# Substitutions in a minibinder against a Thermotogae methylesterase

The target is a protein-glutamate methylesterase from Thermotogae, a type of enzyme that removes methyl groups from chemotaxis receptors. The site combines several surface loops with an adjoining helix, and the binder is a helical protein of 79 residues.

Target sequence: MRKIRESMNVSIERLKNIHFVGSKKIRKSARINILGEKVVLIASSTGGPRSLDVLIPQLPENLNVPIIIVQHMPAGFTASLAYRLDKISNLKVKEAEDGESLQKNVVYVAPGDFHLGLKQEDHKIKLFLDKSDKINNVRPSADFTFDLAAEIFKENALVVILTGMGRDGAKGAFKVKHYGGTVIAESKETSVVYGMPKIVAQEGYADFVLPNYDIAEKILEILTDQPRG

Starting binder: MSEEELELPLELYLAFEEAMIKLIKEYEEGEIDIEEFPEAVKKVLKIIFKYINRDEKKREVYEELKEEAKLYIEYVEEQ

Structure prediction before any mutation:
Amino acid sequence: MRKIRESMNVSIERLKNIHFVGSKKIRKSARINILGEKVVLIASSTGGPRSLDVLIPQLPENLNVPIIIVQHMPAGFTASLAYRLDKISNLKVKEAEDGESLQKNVVYVAPGDFHLGLKQEDHKIKLFLDKSDKINNVRPSADFTFDLAAEIFKENALVVILTGMGRDGAKGAFKVKHYGGTVIAESKETSVVYGMPKIVAQEGYADFVLPNYDIAEKILEILTDQPRG
Amino acid sequence: MSEEELELPLELYLAFEEAMIKLIKEYEEGEIDIEEFPEAVKKVLKIIFKYINRDEKKREVYEELKEEAKLYIEYVEEQ
Repeated sequence: MRKIRESMNVSIERLKNIHFVGSKKIRKSARINILGEKVVLIASSTGGPRSLDVLIPQLPENLNVPIIIVQHMPAGFTASLAYRLDKISNLKVKEAEDGESLQKNVVYVAPGDFHLGLKQEDHKIKLFLDKSDKINNVRPSADFTFDLAAEIFKENALVVILTGMGRDGAKGAFKVKHYGGTVIAESKETSVVYGMPKIVAQEGYADFVLPNYDIAEKILEILTDQPRG
Repeated sequence: MSEEELELPLELYLAFEEAMIKLIKEYEEGEIDIEEFPEAVKKVLKIIFKYINRDEKKREVYEELKEEAKLYIEYVEEQ
């Protein structure tokens, strides 16, 4: 206990001097032509911000899909996460707002203490905030968001399950697989806590199990590898 | 909102998270047991509280971290 207390004091003092130095590789793609309505759905918990700092900066500005991040964080922290990711991203990153339309090339962070939902209205997909009970003891829950996204996007949903405690996202990943979508799980090598991605891999829902530094390239591969229509 | 006001919550979250991960490791290595883990979490929260005690906005951040810490206790209890 004394060793943890002393380590914690050192960590707190470092807060004043934390500088973001991205370990990202800037990937430039001349043009990514993505046919149809696709979405990337990301779930993370403990260790998630570290994996997101690796993954998000590698995505190109012309991805032509929306991205939704469900990071288990309390209210107030998710705006800070969105701000940080926006500074290092080629894509716009923002905290999701109730009633806004889902846009390509935007990364949406689910606000802490709300579930983030999607609903189709005419030719648009609208985001909404929901204060229903916690799911898997968390709010936001990836299972809430993924369940709704799977209904709308079907085989065009791409799920990424990153590091974290518990099993949130597993039921949603199953539903995405049921509709023919794709699931990527972070590997044990890079997971701070190999819980959420382990469940998805063990249940057989993961099409790929990859370290966090390989996931962005796989996303791009999947988004550009379209069957002939 | 200032850059500092937008960056500080994440910095506090990451420090809290690092401490929780170290406590999980100590538990897994047998350095603390299941009954000691909640007390260790409480001590981490006291350190964070002393760091931020002078600002009402920072007090709200602390209360959110206190609720978040319960998830770590539940996680260890389920292992």

On the target, the site includes the loop around Thr46, the loop from His72 to Gly76 and the helical stretch from Phe77 to Lys87, with further loops contributing Lys134, Met165 and Val192. The binder meets this surface with helices 1 and 3.

All structures and binding outcomes here are computed, and none has been checked by experiment. Each mutant is built on the best design so far, called the template, and compared with it.

## 1. p.Glu68His

The predicted effect of p.Glu68His is better target engagement than the starting template achieves. In binder helix 3, Glu68 rests against target Pro74, and histidine keeps that contact while also reaching target His72. Nearby, binder Glu67 gains a salt bridge to target Lys134, and binder Leu71 settles against target Asn137 and Val138. A flat, polar ring plausibly fits this loop better than a flexible carboxylate does. This mutant becomes the template.

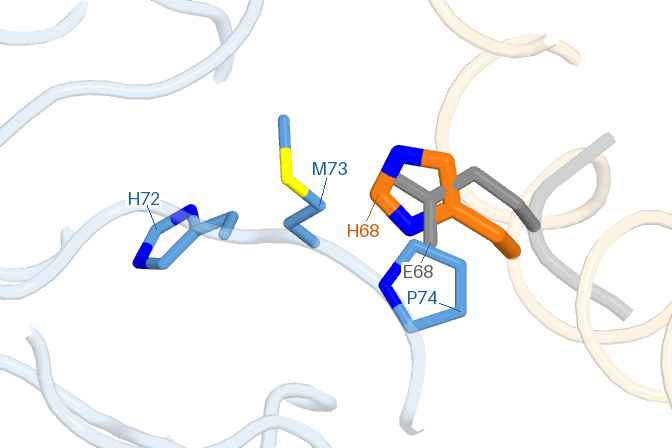
The p.Glu68His substitution, with the old side chain in gray, the new one in orange and target His72, Met73 and Pro74 in blue. Dashes in these pictures mark polar contacts in a single prediction; a bond that most other predictions lack is treated as absent in the text.

## 2. p.Pro9Ile and p.Ile24Tyr

Against the template, p.Pro9Ile with p.Ile24Tyr is predicted to bind more strongly. Both lie in binder helix 1. In the template, Pro9 touches only target Phe77, whereas isoleucine covers Ser80 as well. Binder Ile24 grazes target Met165, and tyrosine finds no lasting partner. Elsewhere, binder Tyr75 trades target Val193 for Gly166, and binder Leu10 loses target Ser80 and Leu81.

Replacing proline may regularize the helix while adding nonpolar surface, but the two substitutions cannot be credited separately. Both are carried forward in the new template.

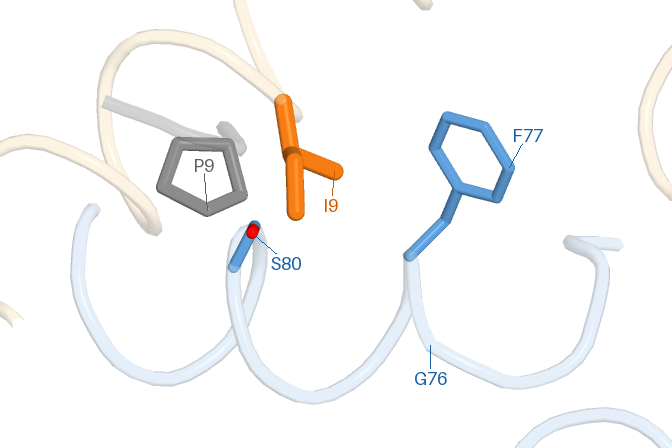
The p.Pro9Ile substitution beside target Gly76, Phe77 and Ser80.

## 3. p.Glu17Asn and p.Ile21Val

If p.Glu17Asn and p.Ile21Val are made, binding is likely to be poorer. Glu17, in binder helix 1, lies against target Thr46 and hydrogen-bonds to the backbone of target Gly47; the shorter asparagine hardly reaches either. One turn along, valine keeps target Val192 but gives up Thr46. The salt bridge to target Lys134 also goes. Both side chains retreat from the same loop, so either could be responsible. The template stays.

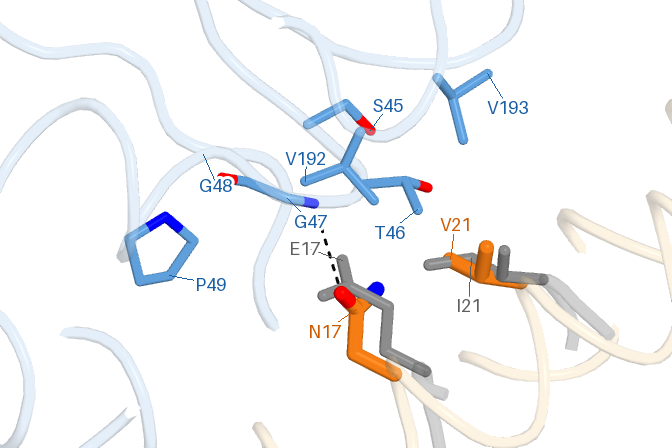
The p.Glu17Asn and p.Ile21Val substitutions near target Thr46, Gly47 and Val192.

## 4. p.Ile9Leu and p.Glu67Arg

The short version for p.Ile9Leu with p.Glu67Arg is that binding is likely unchanged. Leucine still meets target Phe77 but loses Ser80, and arginine in helix 3 forfeits the salt bridge to target Lys134 without finding another partner. Unless the two substitutions offset each other, that bridge contributes little, as is common for ion pairs at a protein surface. Neither is kept.

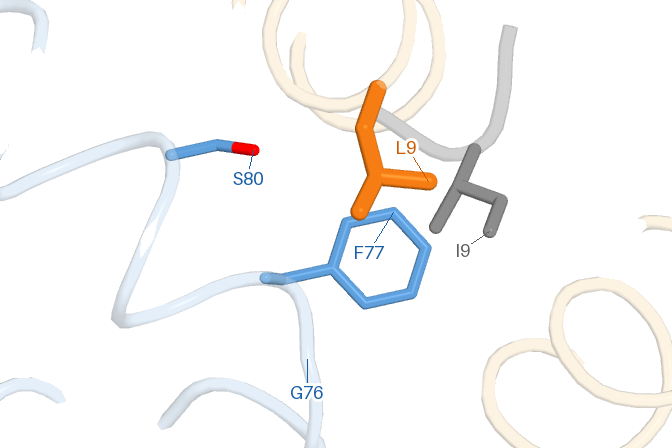
The p.Ile9Leu substitution with target Gly76, Phe77 and Ser80.

## 5. p.Glu7Lys

With p.Glu7Lys, modelled target engagement is comparable to the template's. Glu7, early in binder helix 1, leans on target Tyr83 and pairs with target Lys87. Lysine loses the ion pair but preserves the contact with the ring. Since even a charge reversal is tolerated, the aliphatic stem probably matters more here than the tip. The template retains glutamate.

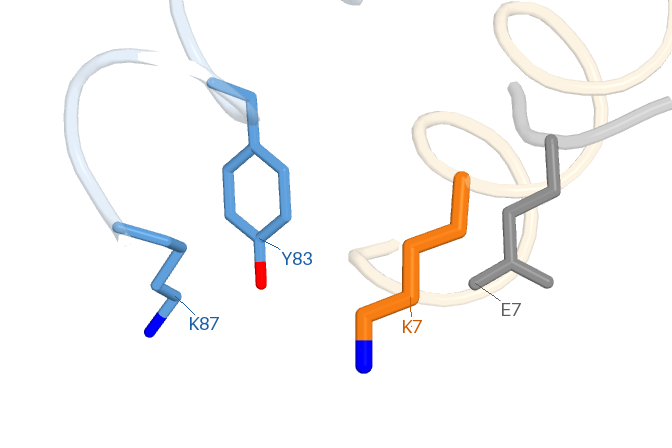
The p.Glu7Lys substitution next to target Tyr83 and Lys87.

## 6. p.Glu11Asp and p.Leu65Ile

Set against the template, p.Glu11Asp with p.Leu65Ile is equivalent in predicted binding. Glu11 in binder helix 1 has no persistent partner, while aspartate touches target Leu15. In helix 3, isoleucine sits against target Phe77 as leucine does, preserving a nonpolar pairing. Binder Leu10 also regains target Ser80 and Leu81. The added contacts bring no evident benefit, and the mutant is set aside.

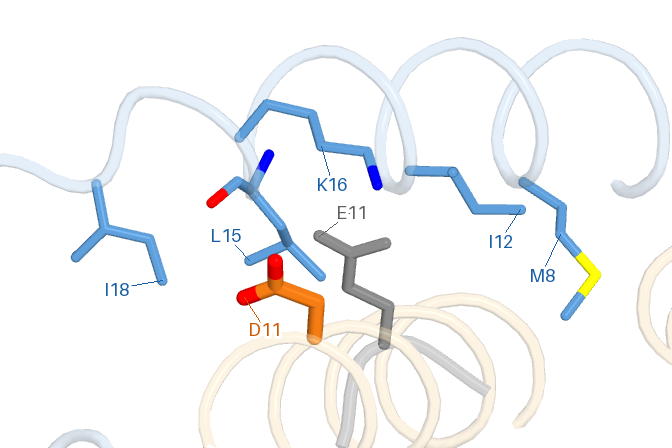
The p.Glu11Asp substitution near target Met8, Ile12 and Leu15.

## 7. p.Leu6Thr

If p.Leu6Thr is made, binding is expected to be comparable. Leu6 in binder helix 1 spans target Ala79, Ser80 and Tyr83. Threonine loses Ala79 but holds the others, and binder Leu10 picks up target Leu81. The hydrogen bond to target Ser80 comes from the binder's backbone and survives, which may explain why a smaller side chain suffices. The template is unchanged.

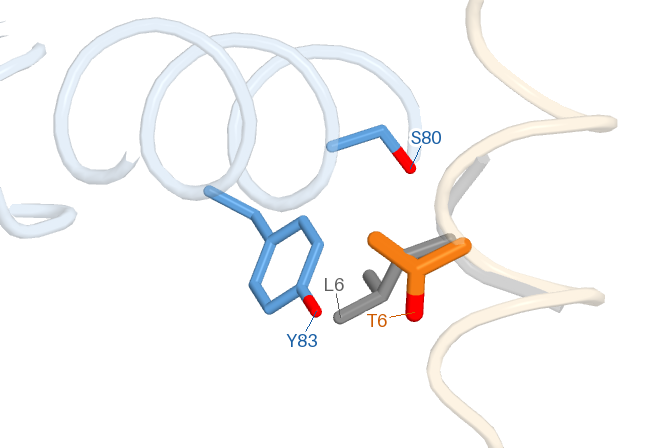
The p.Leu6Thr substitution by target Ser80 and Tyr83, with the old binder superposed on the new pose.

## 8. p.Leu65Lys

In short, p.Leu65Lys is predicted to bind far worse. Leu65 in binder helix 3 lies against target Phe77, and with lysine there the binder cannot be placed reliably, so no new contacts can be read. The likely cause is the cost of stripping water from a charged group at a nonpolar patch, consistent with the earlier tolerance of isoleucine. Leucine stays.

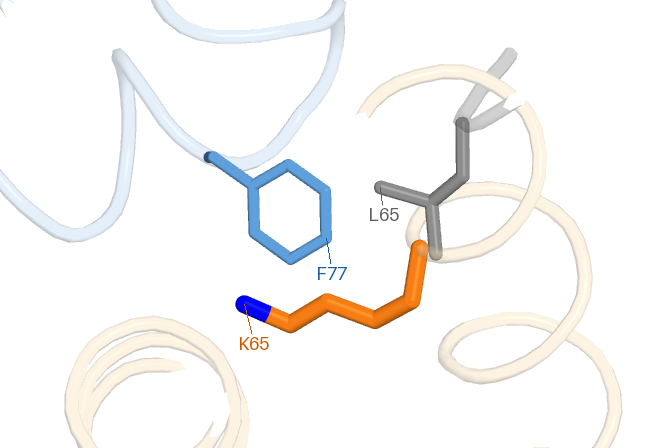
The p.Leu65Lys substitution and target Phe77.

## 9. p.Glu3Gln and p.Tyr13His

Together, p.Glu3Gln and p.Tyr13His reduce predicted engagement relative to the template. At the start of binder helix 1, glutamine reproduces glutamate's packing and hydrogen bond with target Tyr83. Further along, binder Tyr13 lies across target Met73, Pro74 and Phe77, and the smaller, more polar histidine misses Pro74. That makes position 13 the likelier cause, though it is not tested alone. Neither substitution is adopted.

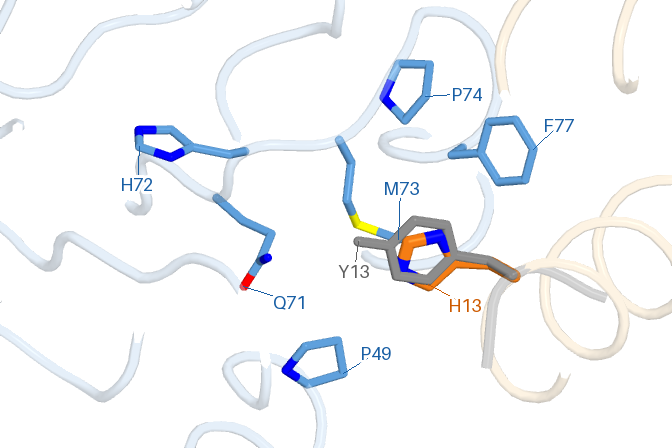
The p.Tyr13His substitution among target Met73, Pro74, Phe77 and their neighbors.

## 10. p.Glu17Gln

Compared with the template, p.Glu17Gln gives weaker computed binding. Glutamine keeps both the contact with target Thr46 and the hydrogen bond to the Gly47 backbone, and binder Tyr13 even adds a hydrogen bond to the backbone of target His72. The contacts alone therefore do not explain the loss. Charge may: target Gly47 sits just before the start of a helix, where exposed backbone NH groups often favor a carboxylate over a neutral amide. The template keeps Glu17.

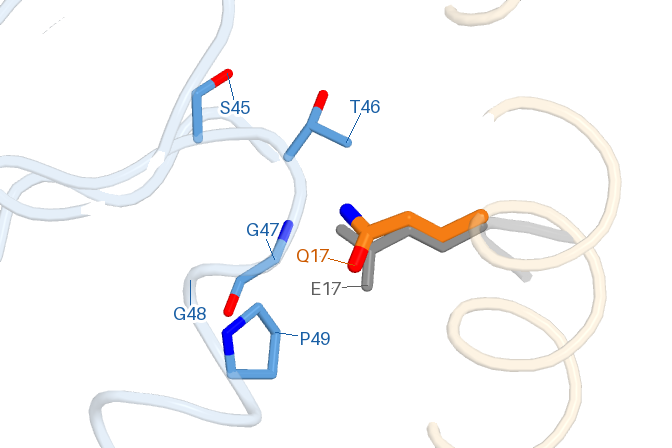
The p.Glu17Gln substitution at the target segment from Ser45 to Pro49.

## 11. p.Glu17Ile

If p.Glu17Ile is made, binding is likely to be much poorer. Isoleucine only brushes target Thr46 and Gly47, and its side chain cannot accept glutamate's hydrogen bond. Binder Tyr24 gains target Met165, while binder Glu67 parts from target Lys134. The penalty exceeds glutamine's, presumably because reach and hydrogen bonding now disappear along with the charge. The mutant is dropped.

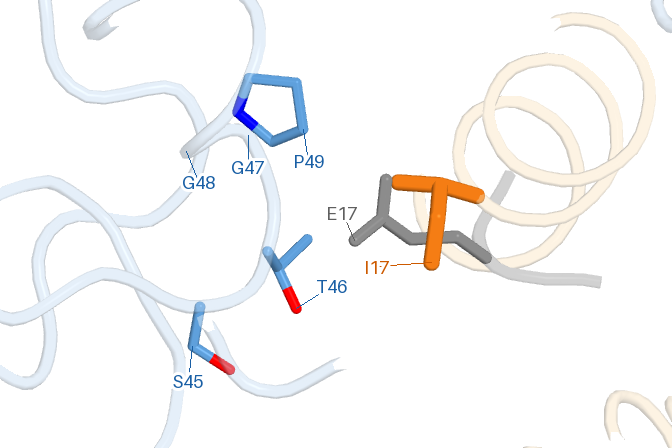
The p.Glu17Ile substitution facing target Ser45, Thr46 and Gly47.

## 12. p.Glu3Tyr and p.Glu17Tyr

For p.Glu3Tyr with p.Glu17Tyr, the short answer is far worse predicted binding. In the template, these helix 1 glutamates hydrogen-bond to target Tyr83 and Gly47, respectively. The mutant yields no trustworthy docked arrangement. A bulky, neutral ring at binder position 17 is a reasonable suspect given the other substitutions there, but position 3 may contribute too. The template stands.

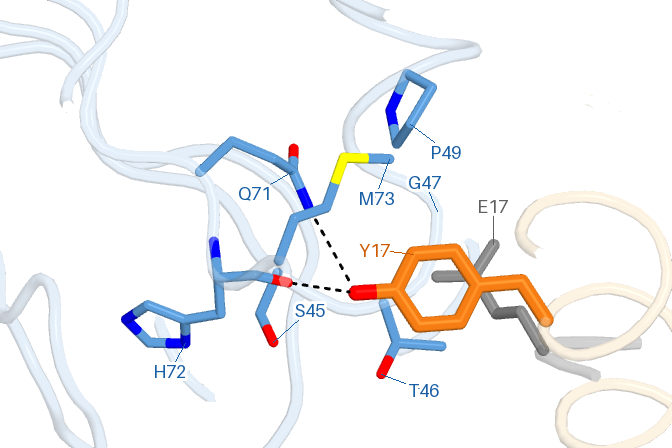
The p.Glu17Tyr substitution with target Thr46, Gly47, His72 and nearby residues.

## 13. p.Leu6His and p.Tyr72Ile

The modelled effect of p.Leu6His with p.Tyr72Ile is reduced engagement. Histidine keeps leucine's target neighbors, Ala79, Ser80 and Tyr83, and a hydrogen bond to Ser80 remains. In binder helix 3, Tyr72 touches target Met165 and Thr46 and hydrogen-bonds to the latter, whereas isoleucine retains only Met165.

Other contacts shift as well. Binder Glu3 swaps its hydrogen bond to target Tyr83 for a salt bridge to Lys87, binder Tyr24 gains target Met165, and binder Glu7 and Glu67 lose target Tyr83 and Lys134, respectively. Releasing target Thr46 is a plausible cause, though the pairing leaves this open. Neither substitution is retained.

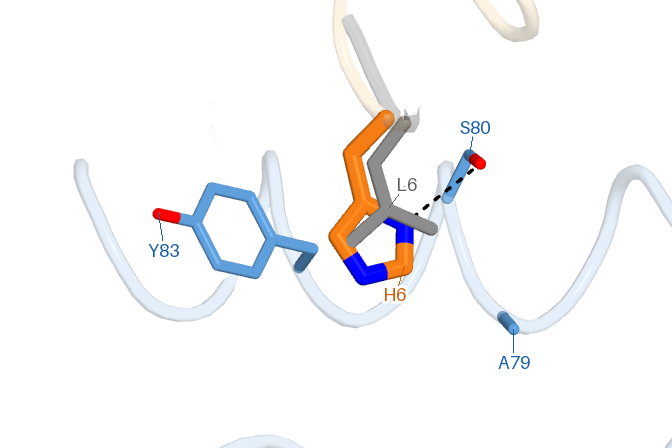
The p.Leu6His substitution alongside target Ala79, Ser80 and Tyr83.

## 14. p.Glu64Val

Relative to the template, p.Glu64Val is predicted to be equivalent. Glu64 in binder helix 3 touches target Pro74. Valine meets both Pro74 and Phe77, and binder Tyr75 recovers target Val193. A small nonpolar group suits those rings, but the extra packing apparently adds little, so glutamate remains.

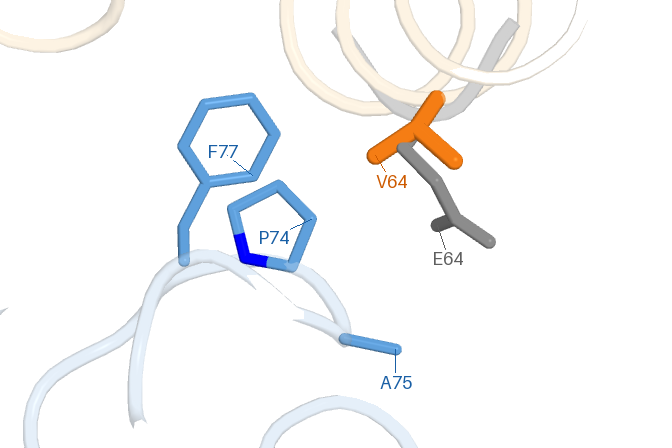
The p.Glu64Val substitution beside target Pro74, Ala75 and Phe77.

## 15. p.Leu10Met and p.Tyr51Phe

If p.Leu10Met and p.Tyr51Phe are made, binding is expected to stay about the same. Leu10 in binder helix 1 contacts target Arg84, and the flexible methionine extends this to Pro49, Met73, Ser80 and Leu81. Binder Leu14 meanwhile loses target Pro49, so some packing may simply be redistributed. Position 51, in binder helix 2, makes no sustained target contact with either ring. The template is kept.

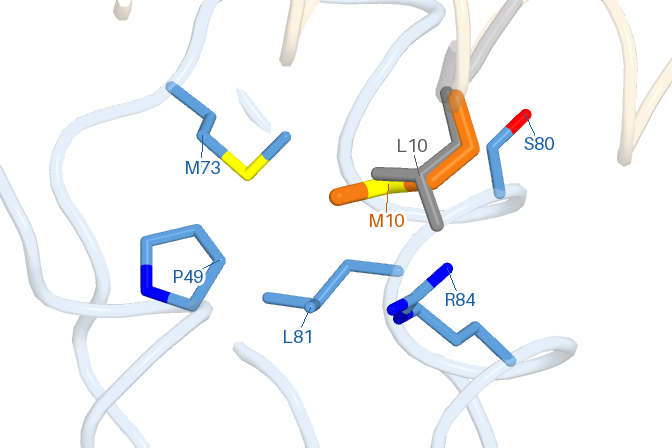
The p.Leu10Met substitution amid target Pro49, Met73, Ser80, Leu81 and Arg84.

## 16. p.His68Ile

Put briefly, p.His68Ile is predicted to bind much worse. Isoleucine in binder helix 3 holds target Pro74 but loses His72. Binder Glu67 and Leu71 lose target Lys134 and Val138, respectively, although binder Leu10 gains target Ser80. This undoes most of the contacts that arrive with histidine in mutant 1. Since both glutamate and isoleucine fall short, the ring's shape and polarity seem to matter more than hydrophobicity. Histidine stays.

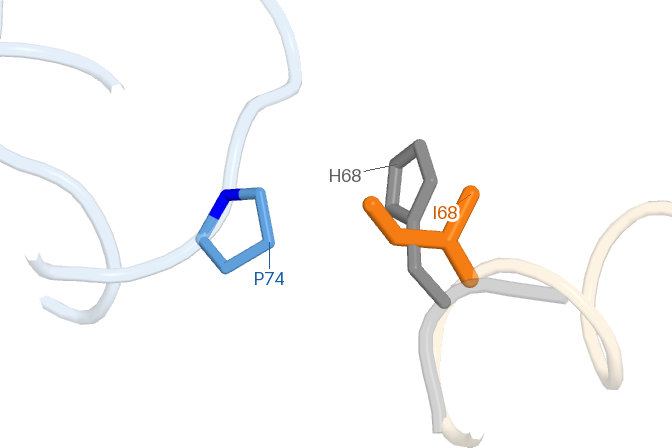
The p.His68Ile substitution at target Pro74, with the old binder superposed on the new pose.

## The final design and what the target favors

The best design is mutant 2, which carries p.Pro9Ile, p.Ile24Tyr and p.Glu68His. It is predicted to bind better than the starting binder, and its interface is modelled with confidence.

Final binder: MSEEELELILELYLAFEEAMIKLYKEYEEGEIDIEEFPEAVKKVLKIIFKYINRDEKKREVYEELKEHAKLYIEYVEEQ

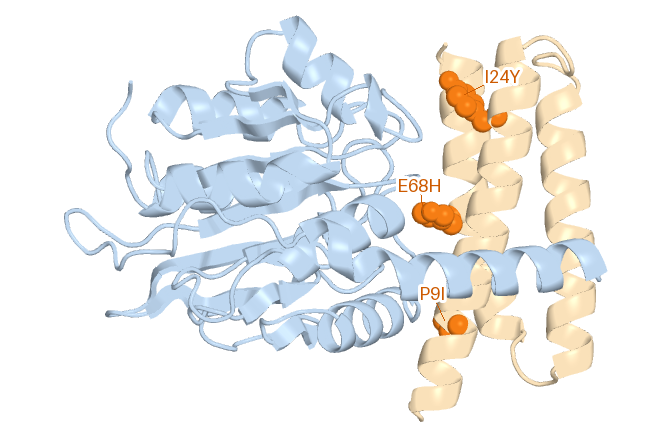
The final complex, with the target in pale blue, the binder in pale orange and the side chains that differ from the start as orange spheres.

The predictions favor specific polar side chains against the target's loops. The clearest are glutamate at binder position 17, reaching the backbone of target Gly47, and histidine at 68, against target His72 and Pro74. Paired substitutions suggest, less firmly, keeping tyrosine at 13 across target Met73, Pro74 and Phe77, and tyrosine at 72 for its hydrogen bond to target Thr46.

Around target Phe77, the models prefer aliphatic side chains, with leucine or isoleucine serving at binder positions 9 and 65, although the gain from Ile9 is never separated from that of Tyr24. Binder positions 6, 7, 10, 11, 51, 64 and 67 tolerate the substitutions tried, and neither extra packing nor lost salt bridges there appreciably shift predicted binding.

What the predictions disfavor is lysine at binder position 65, isoleucine in place of His68, and every tested replacement of Glu17, even the closely similar glutamine.